# Fitting a nanobody to the helices of Avd

A tryptophan, with its broad aromatic side chain, marks a mostly helical site on Avd, a protein of bacterial diversity-generating retroelements. Our binder is a nanobody. Every structure and every verdict on binding here comes from calculation, with nothing measured at the bench.

Target: MVELSRMEVRADDVIQYGYIAVKQFPKSEKFVLATRITDTMWELAALISSAIDAQYNSDKIKLMKEADRELRKLRIMVRNSMKLGFLPFKKYEHWSKLNDELGRMIGAWMRQISNRKG

Starting nanobody: QVQLVESGGGLVRPGGSLRLSCAASGSIDIIKYMGWYRQAPGKQRELVARIYSSGYTLYADSVKGRFTISRDNAKNAVYLQMNSLKPEDTAVYYCNAKLFFSRGEGYWGQGTQVTVSS

Structure prediction before any mutation:
């Protein structure tokens, strides 16, 4: 079973680490890629929080699918930050582990909601 | 830090309409949701409507279909359109904003009086 408070904590962990990671980006990228990444992380957190509070299971699933799409976008940007040389491999590895754990929690929660026939 | 200023209250006949406005200043992008609560004399403060950063909206059962919450990101403002007003909607209406990562009730406006009377 997925604990909703733990999913929000994982989203917070992704954001907190993301801010540490983008601090290392070249100055020119702080207004381009870093901004795109931080916007995506905040949208991800917003979707998760509203899905938790949503009134109907159909809304919960819809919002969580949107969160999963934002997480896929984040993964692409994080991987390419490393490939472009903006992010050391160790930081890329840690950030990816946080993102992957959150992704597993989103998937597990959607399955849990679907199985409740609610 | 967020400061909230409400406007738009007043006296209206049953069946009438009012539009409440709440202007926010500060870091609205880290706000988890904004909403409206109301408190009638001798009653507990109750939730009326919320709008989340994701755009998801939720309403108390007593106002569904009559009230609409909306947000204007360019003006950092939220609105409550109140249609088909009834005497039981008479209350002080409070704007509320809740931040990510906070445990408290967030920020509150001073309140605006709505009176529905013949």
């Amino acid at each position: 079973m997925v604990e909703l408070s733990r999913m929000e904590v994982r989203a917070d962990d992704v954001i907190q680490y993301g801010y540490i990671a983008v601090k290392q980006f070249p100055k020119s990228e702080k207004f381009v890629l870093a901004t795109r990444i931080t916007d995506t992380m905040w949208e991800l957190a917003a979707l998760i929080s509203s899905a938790i509070d949503a009134q109907y299971n159909s809304d919960k699933i819809k919002l969580m699918k949107e969160a999963d799409r934002e997480l896929r976008k984040l993964r692409i940007m994080v991987r390419n930050s490393m490939k472009l040389g903006f992010l050391p491999f160790k930081k890329y590895e840690h950030w990816s582990k946080l993102n992957d754990e959150l992704g597993r929690m989103i998937g597990a929660w959607m399955r849990q909601i679907s199985n409740r026939k609610g | 830090q967020v400061q909230l200023v409400e406007s738009g209250g007043g006296l209206v006949r049953p069946g009438g309409s009012l539009r409440l406005s709440c202007a926010a200043s500060g870091s609205i992008d880290i706000i988890k949701y904004m909403g409206w609560y109301r408190q009638a004399p001798g009653k507990q403060r109750e939730l009326v409507a919320r709008i989340y950063s994701s755009g998801y909206t939720l309403y108390a059962d007593s106002v569904k279909g009559r009230f609409t919450i909306s947000r204007d990101n360019a003006k950092n403002a939220v609105y409550l359109q109140m249609n088909s007003l009834k005497p039981e909607d008479t209350a002080v209406y409070y704007c509320n904003a809740k931040l990510f990562f906070s445990r408290g009730e967030g920020y509150w406006g001073q309140g605006t009086q709505v009176t529905v009377s013949s």

Numbering runs sequentially along each chain, without an antibody scheme. Target residues are always marked as Avd's; all others belong to the binder. Each variant builds on the current lead and is compared with it. At the outset, Ile30, Phe100 and Phe101 gather around Avd's Trp42, Lys32 pairs with Avd's Glu8, and CDR2 stretches from Avd's Ala46 to Leu63.

## The aromatic contacts and their neighbours

What does p.Tyr59Arg + p.Phe101Asp do? Predicted binding is greatly reduced, and no reliable pose emerges. Tyr59 in CDR2 originally hydrogen-bonds through its backbone to Avd's Gln55, while Phe101 in CDR3 covers Avd's Asp12, Ile15 and Trp42. Trading that ring for a negative charge beside another aspartate is the likelier problem.

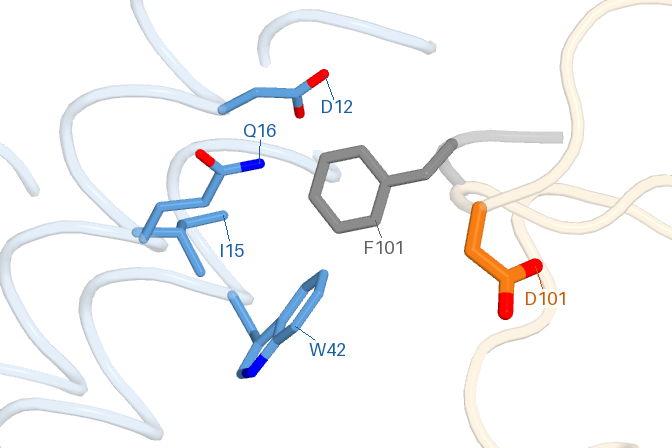
The p.Phe101Asp swap near Avd's Asp12, Ile15 and Trp42, with the old side chain gray, the new orange and target residues blue. Throughout, dashed lines are the polar contacts of just the one model drawn; the text goes by what most predictions agree on, which may be fewer bonds.

How does CDR1 take p.Asp29Phe + p.Ile30Met? Predicted binding is essentially unchanged, so the starting design stays. Asp29 has no lasting contact, whereas Phe29 reaches Avd's Trp42, and Met30 rests there as isoleucine does. The contacts leave the lack of gain unexplained.

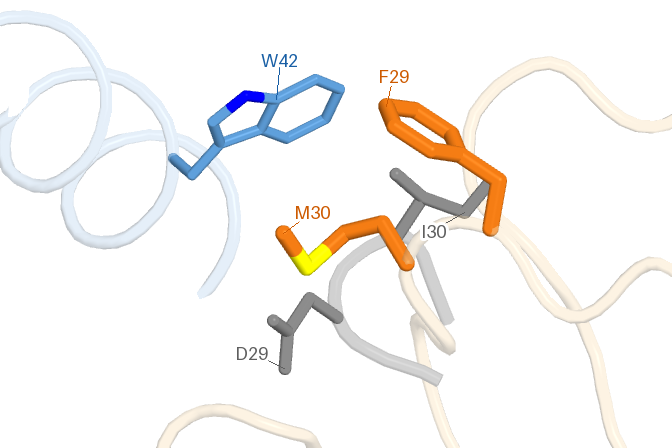
The p.Asp29Phe + p.Ile30Met swaps beside Avd's Trp42.

What about p.Leu58Val + p.Phe101Trp? This variant is predicted to bind more weakly. Val58 keeps leucine's contact with Avd's Gln55. Trp101 retains the phenylalanine's partners, adds Avd's Gln16 and hydrogen-bonds to Avd's Asp12. Extra contacts evidently need not mean a better fit.

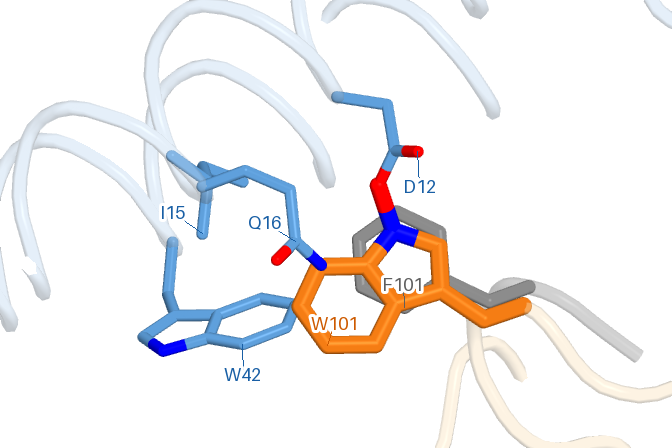
The p.Phe101Trp swap among Avd's Asp12, Ile15, Gln16 and Trp42.

Where does p.Tyr56Val + p.Phe100Ala take us? To greatly reduced predicted binding, with an uncertain placement. Tyr56 normally lies against Avd's Ser50, Ala54, Asp59 and Leu63 and hydrogen-bonds to the backbone of Avd's Gln55. Phe100 covers Avd's Trp42, Ala45 and Ala46. Small side chains probably leave both patches underfilled.

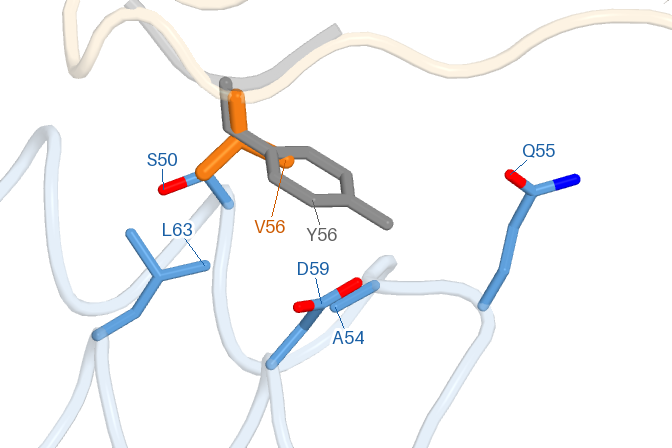
The p.Tyr56Val swap, overlaid on the earlier pose, near Avd's Ser50, Ala54, Asp59 and Leu63.

## From CDR1 across to CDR2

How does p.Ile30Asp + p.Tyr52His fare? Predicted binding is reduced. His52 preserves tyrosine's packing against Avd's Ser50 and Asp53 and its hydrogen bond to the latter, and Arg50 now touches that aspartate too. Asp30, however, only grazes Avd's Trp42, suggesting that a carboxylate is a poor substitute for hydrocarbon there.

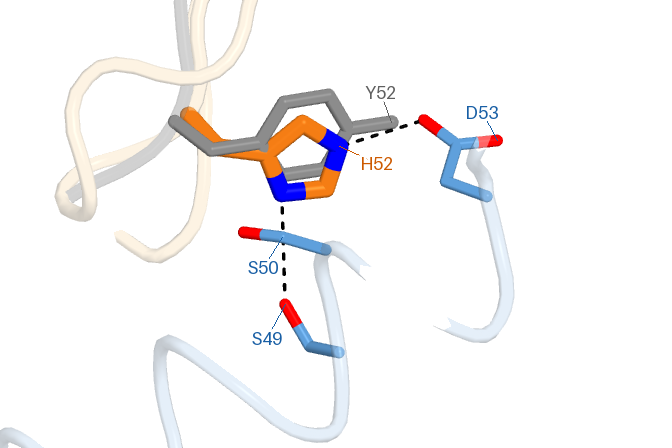
The p.Tyr52His swap beside Avd's Ser49, Ser50 and Asp53.

What follows from p.Ile30Trp + p.Tyr56Trp? The nanobody is predicted to bind far more weakly and has no dependable pose. Bulky indoles may fit poorly where isoleucine meets Avd's Trp42, where tyrosine meets Avd's Leu63, or both.

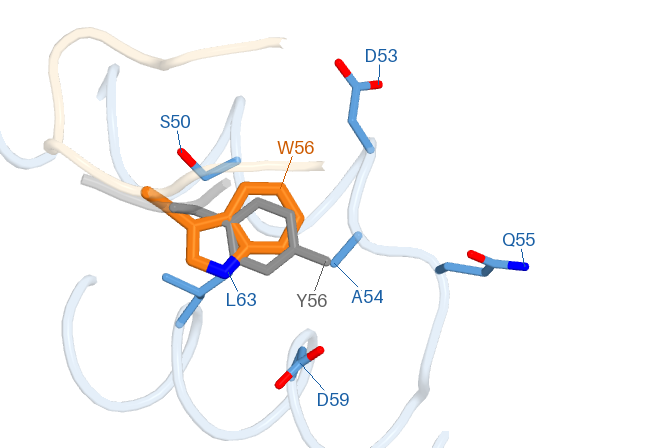
The p.Tyr56Trp swap near Avd's Ser50, Gln55, Asp59 and Leu63.

And p.Ser54Gly + p.Phe101Tyr? Predicted binding is sharply reduced, with the docking unresolved. Glycine gives up the side chain that touches Avd's Ala46 and Leu47 and hydrogen-bonds to Avd's Ser50. Tyrosine adds a hydroxyl that may be awkward near Avd's Ile15. Either could be responsible.

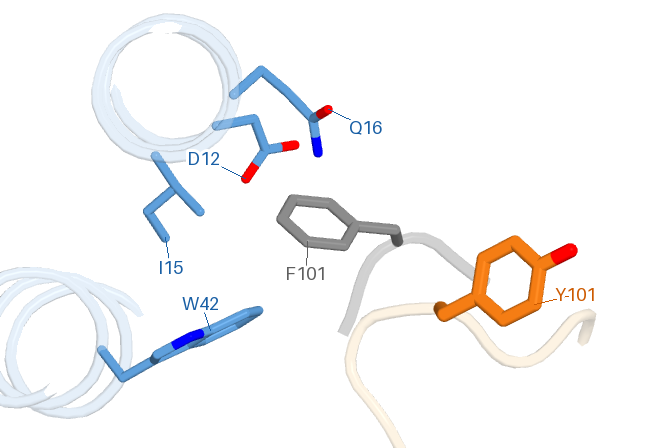
The p.Phe101Tyr swap, overlaid on the earlier pose, near Avd's Asp12, Ile15 and Trp42.

What happens with p.Leu58Ala + p.Tyr59Met? Predicted binding is reduced. Leucine's packing and tyrosine's backbone hydrogen bond both involve Avd's Gln55, which the new residues scarcely reach. Methionine has the same backbone, so this stretch of CDR2 may have shifted.

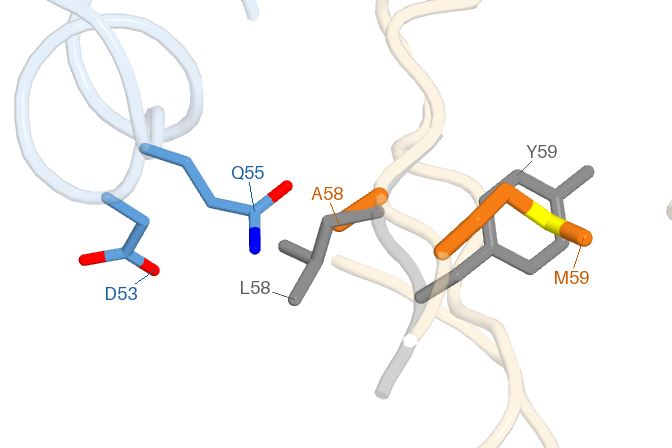
The p.Leu58Ala + p.Tyr59Met swaps near Avd's Asp53 and Gln55.

What should we expect from p.Arg50Glu + p.Phe100Tyr? Much weaker predicted binding results, without a trustworthy pose. Arg50 only brushes Avd's Asp53, but reversing its charge could create repulsion. The new hydroxyl at 100, on the ring facing Avd's Trp42 and Ala45, cannot be judged separately here.

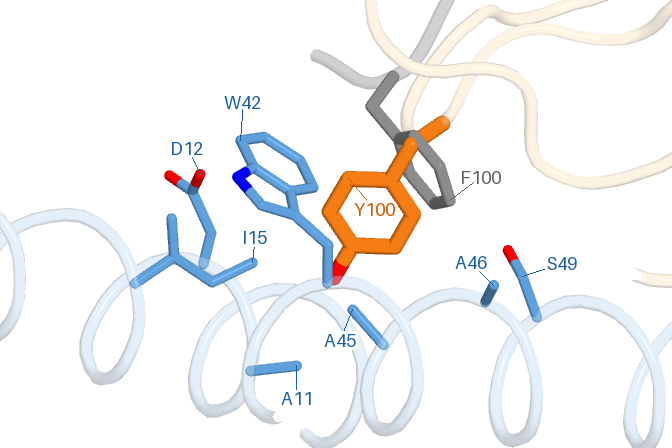
The p.Phe100Tyr swap near Avd's Trp42, Ala45, Ala46 and Ser49.

## Around Avd's Ala46

How does p.Tyr52His + p.Ser53Leu compare? Predicted binding is improved, and this variant becomes the current lead. His52 again maintains the contacts with Avd's Ser50 and Asp53. Leu53 settles against Avd's Ala46, which serine hardly reaches, while Phe100 loses touch with that alanine. Nonpolar cover for its methyl group plausibly helps, although neither swap is tested alone.

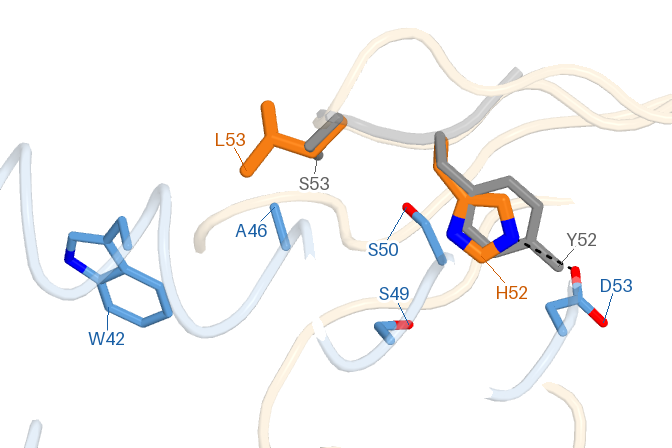
The p.Tyr52His + p.Ser53Leu swaps near Avd's Ala46, Ser50 and Asp53.

What comes of p.Ser54Asn + p.Phe100Tyr? The nanobody is predicted to bind more tightly, and both swaps join the current lead. Asn54 keeps serine's contact with Avd's Ala46 and hydrogen bond to Avd's Ser50, but loses Avd's Leu47. Tyr100 still covers Avd's Trp42 and Ala45, and adds hydrogen bonds to Avd's Ser49 and the backbone of Avd's Ala45 and Ala46. Its hydroxyl appears well partnered, which casts suspicion on Glu50 in the earlier pairing.

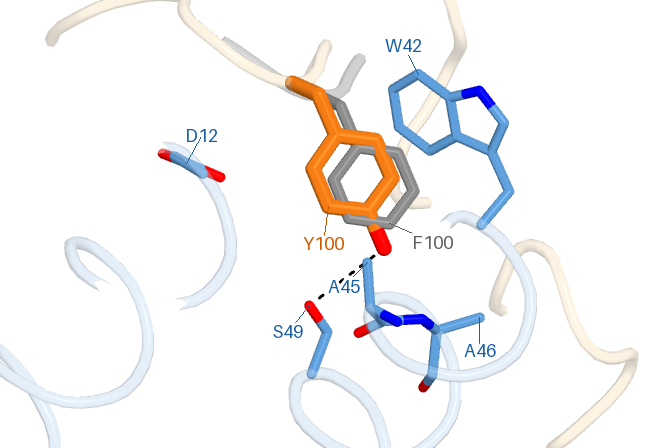
The p.Phe100Tyr swap among Avd's Trp42, Ala45, Ala46 and Ser49.

## The flanks of the site

How does the current lead respond to p.Tyr56Ile + p.Phe101Tyr? Predicted binding is greatly reduced, and no convincing pose forms. Tyr56 now hydrogen-bonds to Avd's Asp59, which isoleucine's side chain cannot do. Phe101, whose contacts now include Avd's Gln16, again gains a hydroxyl that may not suit its patch.

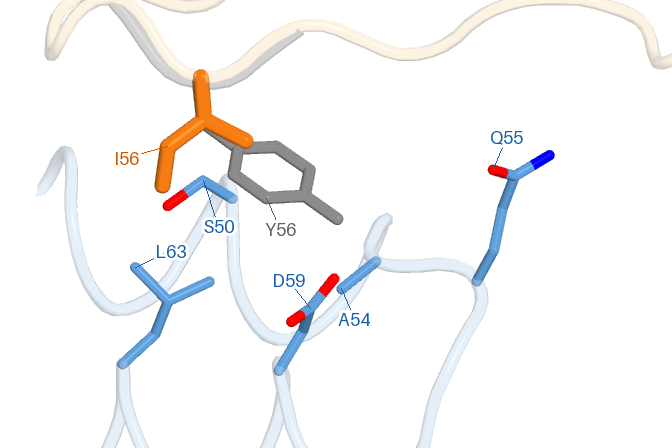
The p.Tyr56Ile swap, overlaid on the earlier pose, near Avd's Ser50, Ala54, Asp59 and Leu63.

What is the effect of p.Ile30Leu + p.Tyr56Thr? This pair is predicted to bind far more weakly. Leu30 slips almost clear of Avd's Trp42. Thr56 keeps Avd's Ser50 and Ala54 but loses Avd's Asp59 and Leu63, so a hydroxyl without tyrosine's reach seems insufficient. Leu53 and Asn54 also leave Avd's Ala46, and framework Lys64 loses its hydrogen bond to Avd's own Tyr56.

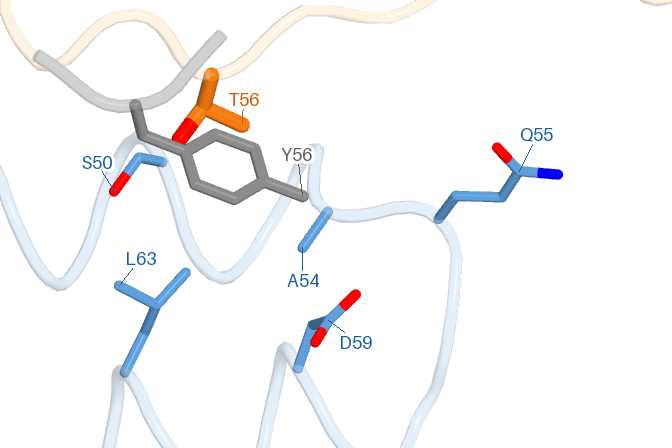
The p.Tyr56Thr swap near Avd's Ser50, Ala54, Asp59 and Leu63.

What do we get from p.Ile30Leu + p.Leu53Met? Predicted binding is reduced. Leu30 holds onto Avd's Trp42 this time, but Met53 abandons leucine's partner, Avd's Ala46, for that tryptophan. Tyr100 loses its hydrogen bonds to Avd's Ser49 and Ala45 backbone, suggesting that the neighbouring loops depend on each other's fit.

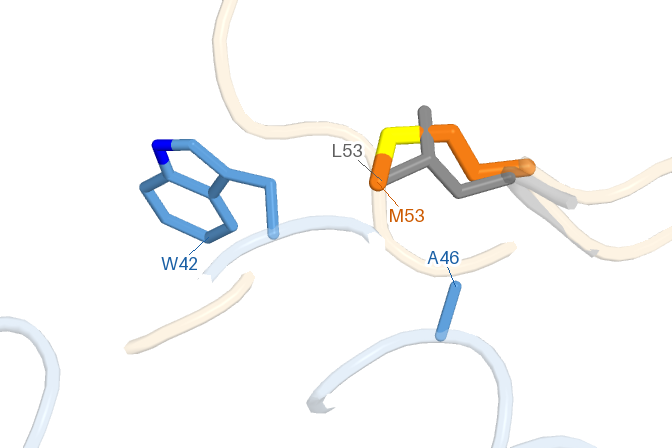
The p.Leu53Met swap near Avd's Trp42 and Ala46.

How does p.Asp29Phe + p.Ile30Val turn out? Predicted binding is improved, giving a new current lead. Val30 keeps isoleucine's contact with Avd's Trp42, and Phe29 replaces an unengaged aspartate with a ring against Avd's Tyr19 and Trp42. Beside Met30, it reaches only the tryptophan. The smaller valine may give it room, though the intervening swaps could also matter.

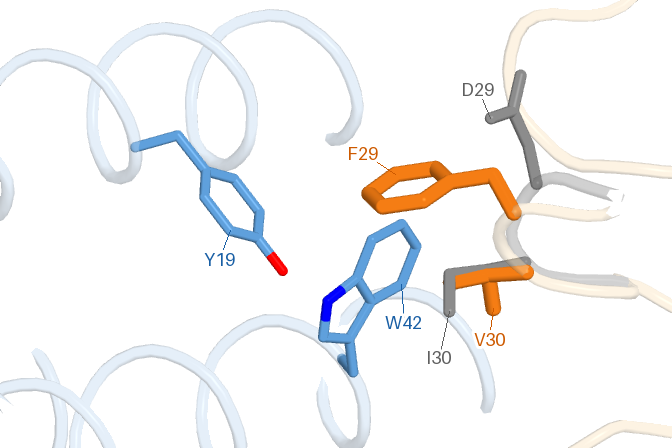
The p.Asp29Phe + p.Ile30Val swaps beside Avd's Tyr19 and Trp42.

What does p.Lys32Leu + p.Tyr56Thr bring? Predicted binding is greatly reduced, with no credible placement. Lys32 in CDR1 touches Avd's Ser49 and forms a salt bridge with Avd's Glu8, which leucine cannot reproduce. Threonine again removes the ring that reaches Avd's Asp59 and Leu63, so the lysine's own contribution remains uncertain.

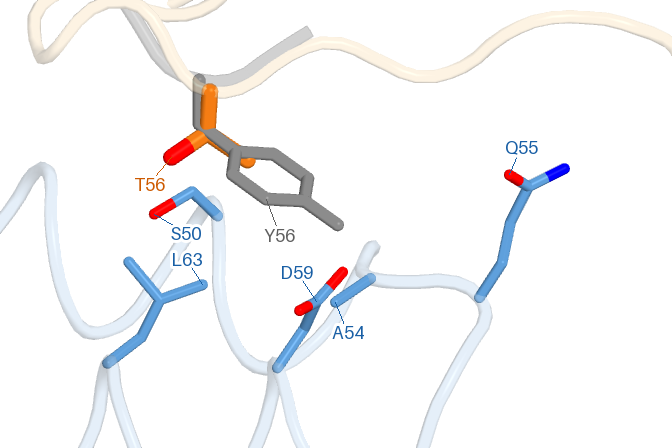
The p.Tyr56Thr swap, overlaid on the earlier pose, near Avd's Ser50, Ala54, Asp59 and Leu63.

## What Avd asks of a binder

The best design carries p.Asp29Phe + p.Ile30Val + p.Tyr52His + p.Ser53Leu + p.Ser54Asn + p.Phe100Tyr. It is predicted to bind far more tightly than the starting nanobody, with a confidently modelled interface.

Final nanobody: QVQLVESGGGLVRPGGSLRLSCAASGSIFVIKYMGWYRQAPGKQRELVARIHLNGYTLYADSVKGRFTISRDNAKNAVYLQMNSLKPEDTAVYYCNAKLYFSRGEGYWGQGTQVTVSS

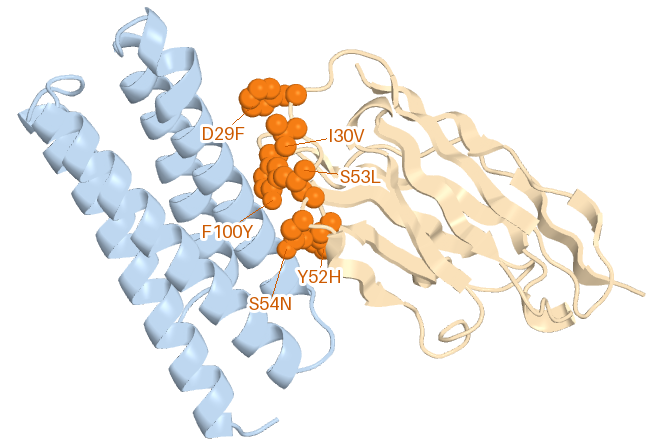
The final complex, with Avd pale blue, the nanobody pale orange and side chains that differ from the start as orange spheres.

Because swaps come in pairs, individual preferences are inferences. Around Avd's Trp42, the predictions favor aromatic rings and one compact neighbour: Phe29 extending to Avd's Tyr19, Val30 beside it, Phe101 over Avd's Ile15, and Tyr100 adding hydrogen bonds.

In CDR2, they favor leucine at 53 against Avd's Ala46, with hydrogen-bonding side chains at 52 and 54 for Avd's Asp53 and Ser50. They also favor keeping Tyr56, long enough to reach Avd's Asp59 and Leu63, along with Leu58 and Tyr59. Positive charges at 32 and 50 complete the modelled interface through salt bridges to Avd's Glu8 and Asp53.

The swaps to avoid, on these predictions, are acidic residues at 30, 50 or 101, tryptophan or leucine at 30, and methionine at 53. Above all, every variant that replaces the binder's Tyr56 or Phe101 is predicted to bind more weakly.